# Antibody Fv variants against Cas2

The starting design is an antibody Fv that sits on a mostly helical face of the CRISPR-associated endoribonuclease Cas2 from Propionibacteriaceae. Every structure and binding outcome described here is computed rather than measured.

Target sequence: MRQDSHRYLIAYDVPDDKRRGHMAVTLKRFGLRVQFSVFMVDCSPSHVLVLQRELEDIMDRDQDSVLVSDLGLSKTADDRAVTWLGHSRYIVGDGSMII

Starting design: VH: EVQLVESGGGLVQPGGSLRLSCAASGFTFSDYVMNWVRQAPGKGLEWVGEILNPGPGSTTHYAESVKGRFTISRDDSKNSLYLQMNSLKTEDTAVYYCARRPSGRSWKEGGPFQFDPWGQGTTVTVSS VL: DIVMTQTPLSLSVTPGQPASISCKSSQSLVLDDSFIILNWVLQKPGQSPQRLIYENSNRASGVPDRFSGSGSGTDFTLKISRVEAEDVGVYYCMQFDMWYTFGQGTKLEIK

Predicted complex (target, then binder):
Amino acid sequence: MRQDSHRYLIAYDVPDDKRRGHMAVTLKRFGLRVQFSVFMVDCSPSHVLVLQRELEDIMDRDQDSVLVSDLGLSKTADDRAVTWLGHSRYIVGDGSMII
Amino acid sequence: EVQLVESGGGLVQPGGSLRLSCAASGFTFSDYVMNWVRQAPGKGLEWVGEILNPGPGSTTHYAESVKGRFTISRDDSKNSLYLQMNSLKTEDTAVYYCARRPSGRSWKEGGPFQFDPWGQGTTVTVSS
Amino acid sequence: DIVMTQTPLSLSVTPGQPASISCKSSQSLVLDDSFIILNWVLQKPGQSPQRLIYENSNRASGVPDRFSGSGSGTDFTLKISRVEAEDVGVYYCMQFDMWYTFGQGTKLEIK
Repeated sequence: MRQDSHRYLIAYDVPDDKRRGHMAVTLKRFGLRVQFSVFMVDCSPSHVLVLQRELEDIMDRDQDSVLVSDLGLSKTADDRAVTWLGHSRYIVGDGSMII
Repeated sequence: EVQLVESGGGLVQPGGSLRLSCAASGFTFSDYVMNWVRQAPGKGLEWVGEILNPGPGSTTHYAESVKGRFTISRDDSKNSLYLQMNSLKTEDTAVYYCARRPSGRSWKEGGPFQFDPWGQGTTVTVSS
Repeated sequence: DIVMTQTPLSLSVTPGQPASISCKSSQSLVLDDSFIILNWVLQKPGQSPQRLIYENSNRASGVPDRFSGSGSGTDFTLKISRVEAEDVGVYYCMQFDMWYTFGQGTKLEIK
């Protein structure tokens, strides 16, 4: 992990099946899926611009929406920016168990 | 009509360098993601690396076996893809293919998850 | 990385008879509830690879309807209902979920 890595929460609402599948495959190359349409991505701010470009090339700007939230430096983000309520469905970055 | 033609293969000694080219025609080259895939003699296919269509912060990704030694670039004004291979090893001996993959701007013609077409290949032999 | 395992690695078939090639992935390739990102590629003798089946079950343009792909989860199958002489070559399955990996190939020969 680079010292300047940030944790990004990326969520999307994409009604078309093919665009949505393409989004998911693209995001899997950068991070971990934590909900059905939500990913956590640890990368530098410069690398997230690459990811955003790839997502923009996929999306239909009239029908789709993508939220990108910068949760801050990856090494501190779990402690200060993320709270899990109920069962966690996926392992997030630090080896946490899926419940 | 859509064509990819590789060139630049040859015989090179271990530790040497070689630059491969892939000339594209029949499609809007800048709308596509480009890939290199290789095939060692008598062996199966192995992905080498990928370069995205043009944009801010052009991005390449490489298989672990070539990372740090190979560099992919493209010149969209010449419809050309390149593979610069440095510090060559005998295990890099293969036929090298270029392959086209749809991007977000081009994926609607048959889906985003496919290589089509493949070039004819160019042979690289790394031998003493 | 996702490992793709093909069986058999070699197949000898009498013309007109069916053929079946299995591909097993080390992880599920079903994306969301609707998308399967598995491809089949054919390399005929002396030729470069060519697209055969994309997204599990869609035939590429020009591919005869005797070819069909199916499967889900980790288990995928390519079937040829009636093998013809032009079908000889090496068949590869290929995943797009985590970068790109290929199966080892299945060589199809005419008996």

Numbering runs sequentially along each chain. Antibody residues are labelled VH or VL, and all others belong to the target.

CDR-H3 and CDR-L1 cover the target helix around G21, H22 and V25, while CDR-L3 gathers around K28 and R29. Salt bridges join VL D32 to R20 and R33, VL E55 to K18, and VL D97 to K28. From CDR-H2, VH L52 reaches E54 on a second helix.

## 1. VL L31F

VL L31F is strongly disfavored by the calculation relative to the starting design. The CDR-L1 leucine lies against G21, A24 and V25, and with phenylalanine the complex has no reliable pose. These small target residues bring the helix close, so a rigid ring may not fit.

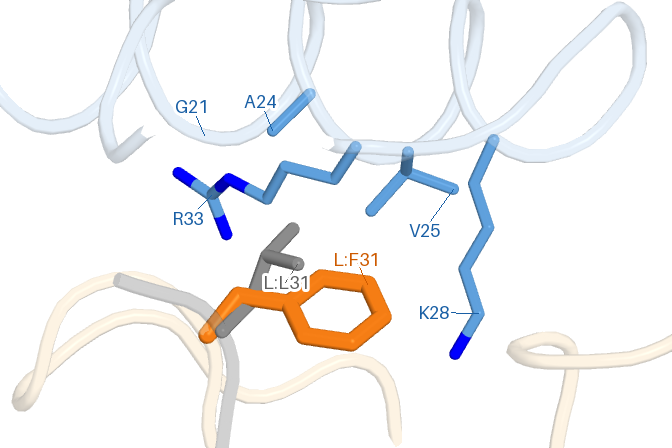
VL L31F beside G21, A24, V25, K28 and R33, with the old side chain gray, the new one orange and target residues blue. These views use one predicted model apiece and draw its polar contacts as dashes; the description keeps to bonds found in a majority of the models.

## 2. VL Y100A

VL Y100A is predicted to be very harmful. The CDR-L3 tyrosine rests on R29 and hydrogen-bonds to it. Alanine's methyl group can replace neither ring nor hydroxyl, which may be why this candidate cannot be placed with confidence.

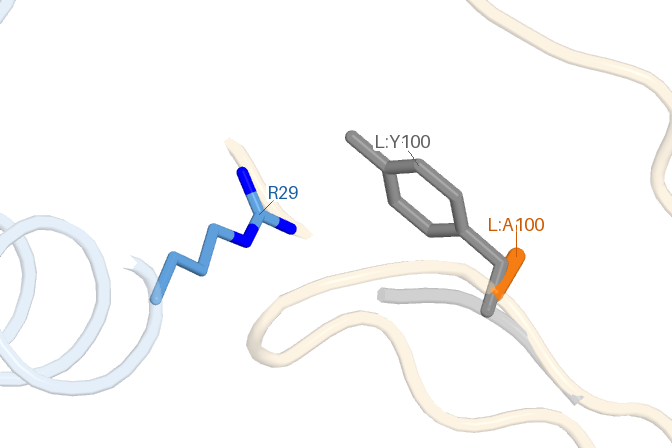
VL Y100A near R29, with the variant overlaid on the earlier pose.

## 3. VH P56W/R105N

VH P56W/R105N is computed to be roughly neutral, so the starting design remains the current lead. In CDR-H2, proline only grazes R53, whereas tryptophan lies against F30, H47, V50 and L51. In CDR-H3, VH residue 105 stays at the fringe of D57.

The pose shifts: VH W107 trades K18 and R19 for I58, VH F113 trades H22 for T26, and VL F35 gains V25. The new hydrophobic packing may simply offset what is lost.

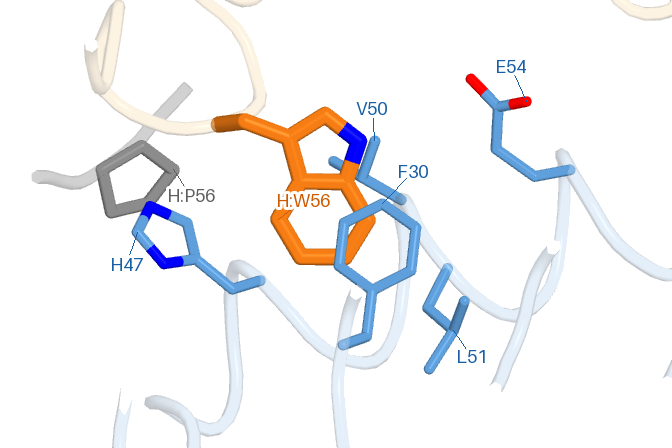
VH P56W with F30, H47, V50, L51 and E54, with the old binder overlaid on the new pose.

## 4. VH P112L

The calculation favors VH P112L, which becomes the current lead. Proline at this CDR-H3 position contacts H22, while leucine also reaches I58. A longer aliphatic side chain plausibly helps by spanning the two helices. Elsewhere, VL F96 replaces VL L31 against V25, and VL W99 gains a backbone hydrogen bond to R29.

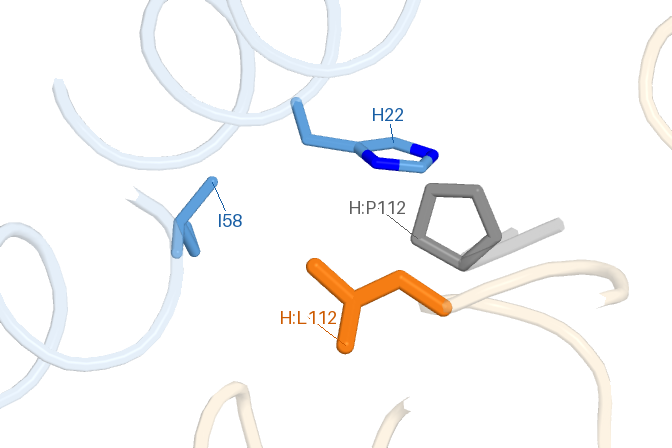
VH P112L with H22 and I58.

## 5. VH G104A/VL F96E

Together, VH G104A/VL F96E are computed to be unfavorable. Alanine in CDR-H3 makes closer contact with D57 and I58 than glycine does. Glutamate in CDR-L3 gives up the phenylalanine's packing against V25 and its backbone hydrogen bond to R29.

Although VH E50 gains a salt bridge to R29, VH L112 loses I58 and VH L52 loses E54. A charge beside V25 or crowding near I58 could be responsible, and the pair does not separate them.

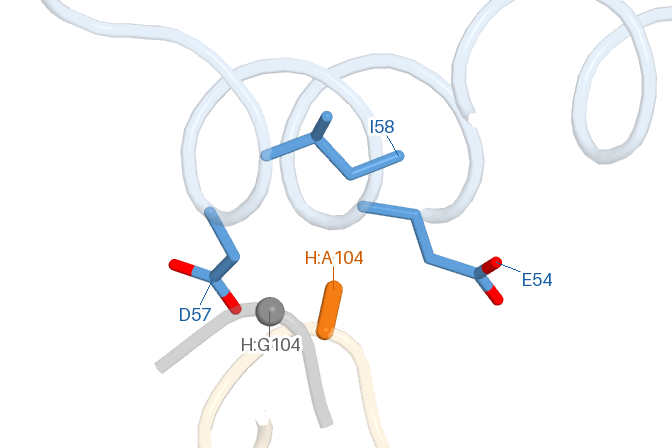
VH G104A with E54, D57 and I58.

## 6. VL Y100W

VL Y100W is computed to be highly unfavorable. Tyrosine only brushes R29 in the current lead, yet replacing it leaves no dependable pose. That light contact does not explain so large an effect, though the indole may be too bulky.

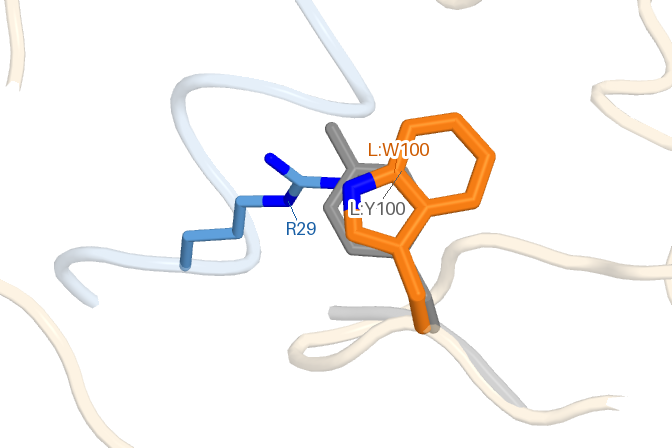
VL Y100W near R29, with the variant overlaid on the earlier pose.

## 7. VH R105M

VH R105M is predicted to be helpful and is carried forward. Both side chains make only glancing contact with D57, so the contacts offer no clear explanation. Removing a positive charge near R53 is one possibility.

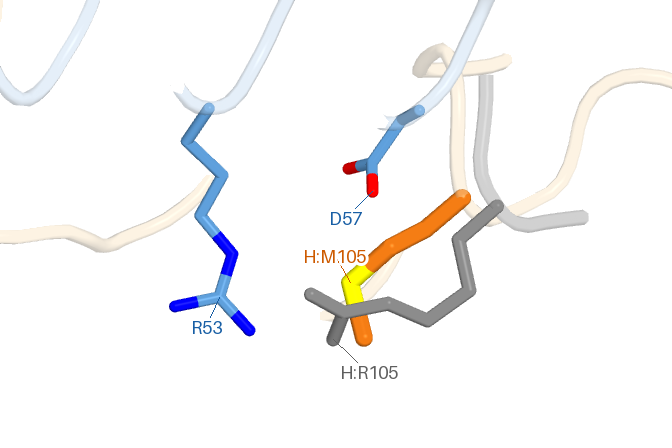
VH R105M with R53 and D57.

## 8. VH F113Q

The calculation disfavors VH F113Q. In the current lead, this CDR-H3 phenylalanine lies across H22, V25 and R29, on successive turns of one helix. Glutamine hardly reaches them, suggesting that the surface needs a broad nonpolar partner.

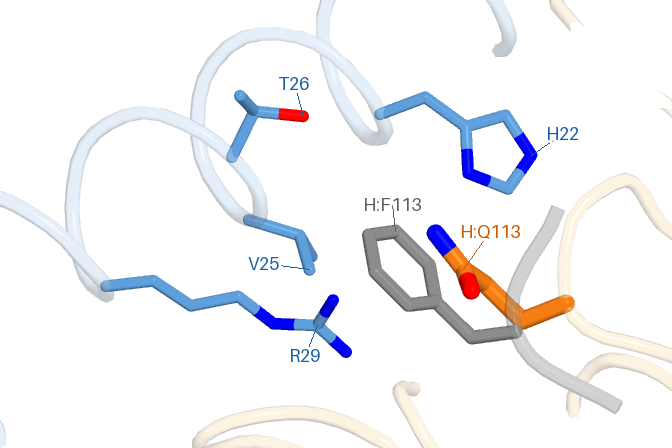
VH F113Q with H22, V25, T26 and R29.

## 9. VH F113W

VH F113W is predicted to be harmful. Tryptophan keeps the packing against H22, V25 and R29 and adds a hydrogen bond to H22, but VH W107 loses R19. The larger ring may disturb the rest of the loop by more than the new bond repays.

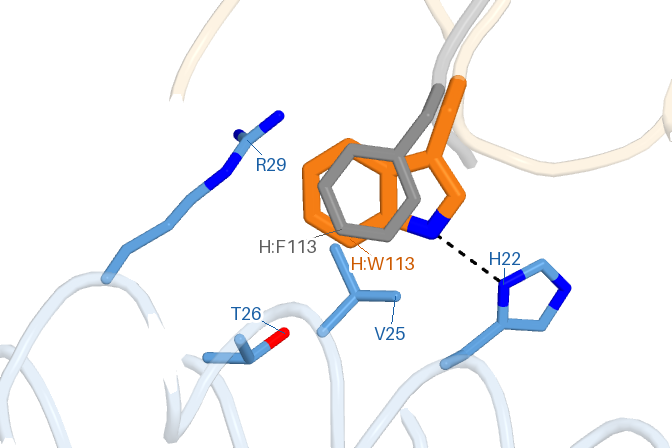
VH F113W with H22, V25, T26 and R29.

## 10. VL W99E

VL W99E is disfavored by the calculation. The CDR-L3 tryptophan lies against R29 and makes a backbone hydrogen bond to it, whereas glutamate finds no lasting contact despite its complementary charge. New contacts from VH E50 and VH H61 to R29, and from VH L52 to F30, apparently fail to make up for the ring.

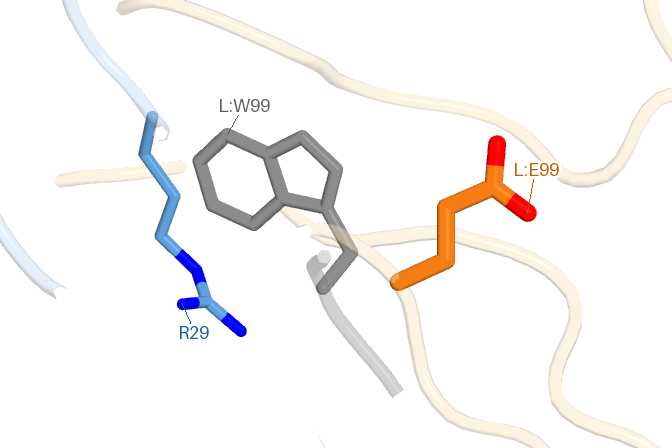
VL W99E near R29.

## 11. VH N53E/G55E

VH N53E/G55E is computed to be favorable and becomes the current lead. Beforehand, these CDR-H2 positions offer little beyond a light touch on E54. Now VH E53 lies along target R53 and forms a salt bridge with it, and both glutamates make backbone hydrogen bonds to that arginine.

Packing also appears between VH P56 and R53, VH T59 and H47, and VL Y100 and R29. Anchoring the loop on R53 seems to outweigh placing VH E53 near the acidic E54 and D57, although neither mutation is tested alone.

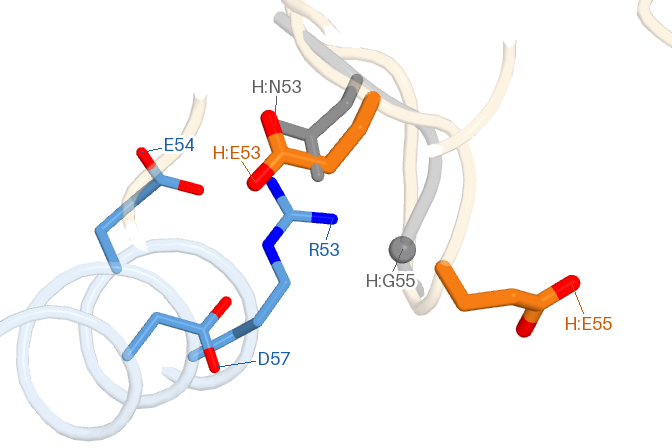
VH N53E/G55E with target R53, E54 and D57.

## 12. VL Y100F

The calculation strongly disfavors VL Y100F. Phenylalanine still rests on R29 but lacks the hydroxyl that hydrogen-bonds to it in the current lead. Across the interface, VH E53 also loses its hold on target R53. Taken with the alanine and tryptophan results, this suggests that both the size and the hydroxyl of tyrosine help set the pose.

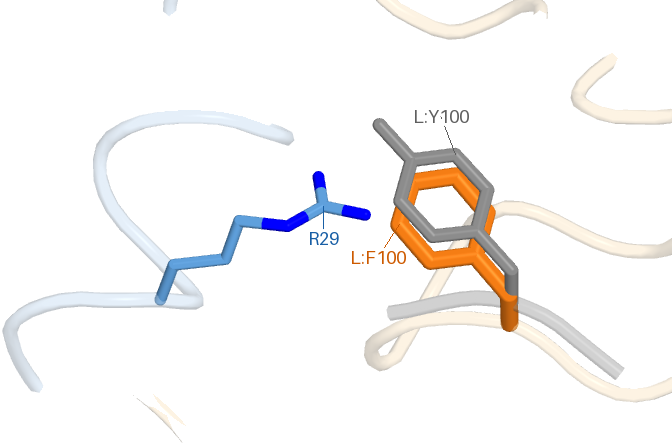
VL Y100F near R29.

## 13. VH M105R/VL I37P

VH M105R/VL I37P is predicted to be helpful, and both mutations enter the current lead. Where methionine now lies against D57, the restored arginine forms a salt bridge, despite the like charge of nearby R53. Proline in CDR-L1 gives up most of the isoleucine's contact with V25.

VH E50 gains a salt bridge to R29, and VH P54 a backbone hydrogen bond to R53. Meanwhile VH W107 loses R19, VL F35 loses K18, and VL F96 loses its backbone bond to R29. The more acidic CDR-H2 may now suit arginine better than in candidate 7, but the gain could equally come from the proline.

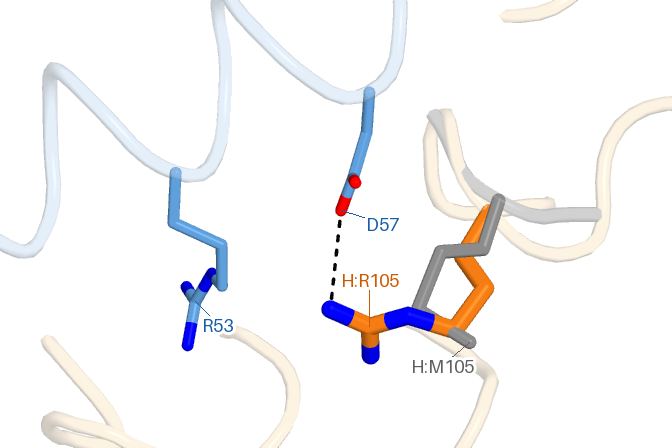
VH M105R with R53 and D57.

## 14. VH E53M/P54T

VH E53M/P54T is computed to be unfavorable. Methionine loses all of the glutamate's contacts with target R53 and only skims E54, while threonine loses the proline's backbone hydrogen bond. VH E55 and VH P56 also let go of R53, and VH E50 loses its salt bridge to R29.

Backbone bonds gained at K18 and R29 do not appear to compensate. The lost charge, an altered loop shape or both could release CDR-H2.

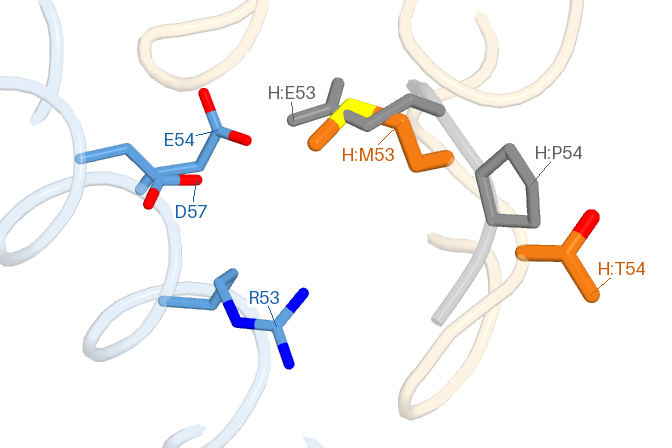
VH E53M/P54T with target R53, E54 and D57.

## 15. VH F113W

On the current lead, VH F113W is predicted to be harmless but no improvement, and it is not kept. Tryptophan retains V25 and R29 and exchanges packing against H22 for a hydrogen bond. VL F96 and VL W99 gain backbone bonds to R29, while the salt bridges of VH E50 and VH R105 disappear. The contrast with candidate 9 suggests that the cost of the larger ring depends on its surroundings.

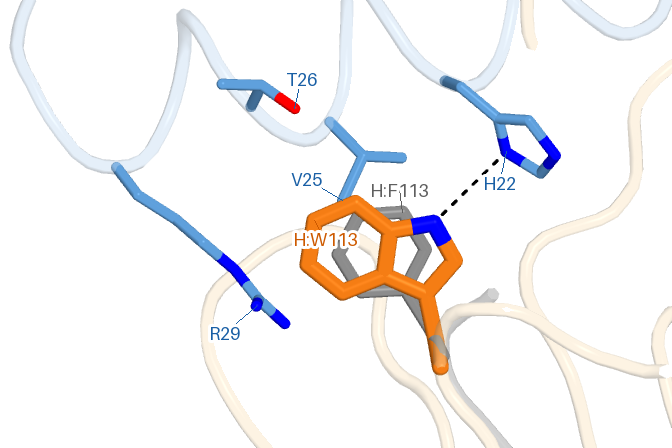
VH F113W with H22, V25, T26 and R29.

## The final design

Candidate 13 ranks highest, differing from the start by VH N53E/G55E/P112L and VL I37P. The calculation strongly favors it over the starting design, and its interface is predicted with confidence.

Final design: VH: EVQLVESGGGLVQPGGSLRLSCAASGFTFSDYVMNWVRQAPGKGLEWVGEILEPEPGSTTHYAESVKGRFTISRDDSKNSLYLQMNSLKTEDTAVYYCARRPSGRSWKEGGLFQFDPWGQGTTVTVSS VL: DIVMTQTPLSLSVTPGQPASISCKSSQSLVLDDSFIPLNWVLQKPGQSPQRLIYENSNRASGVPDRFSGSGSGTDFTLKISRVEAEDVGVYYCMQFDMWYTFGQGTKLEIK

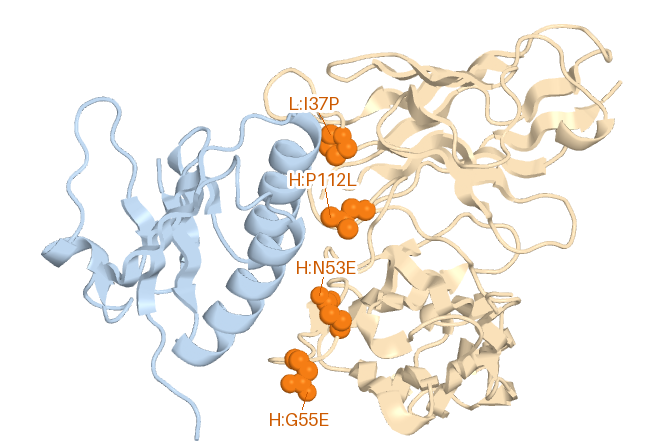
The final complex, with the target pale blue, the binder pale orange and side chains that differ from the start as orange spheres.

## What this target wants from a binder

The predictions favor aromatic side chains around target R29. Tyrosine at VL 100 is the clearest preference, supported by tryptophan at VL 99 and phenylalanine at VH 113, which also covers H22 and V25. Beside it, leucine at VH 112 links H22 to I58.

On the second helix, they favor an acidic CDR-H2 that holds R53 through a salt bridge from VH E53 and backbone hydrogen bonds along the loop. Acidic residues also meet K18, R20, K28 and R33, though no candidate tests those pairings. The choice at VH 105 is less settled: methionine is favored as a single mutation, and arginine later in company with VL P37.

The predictions argue against alanine, tryptophan or even phenylalanine at VL 100, phenylalanine at VL 31, and the polar replacements VL W99E and VH F113Q. Extra bulk needs caution too, since tryptophan brings no net gain at VH 113, or at VH 56 when paired with VH R105N.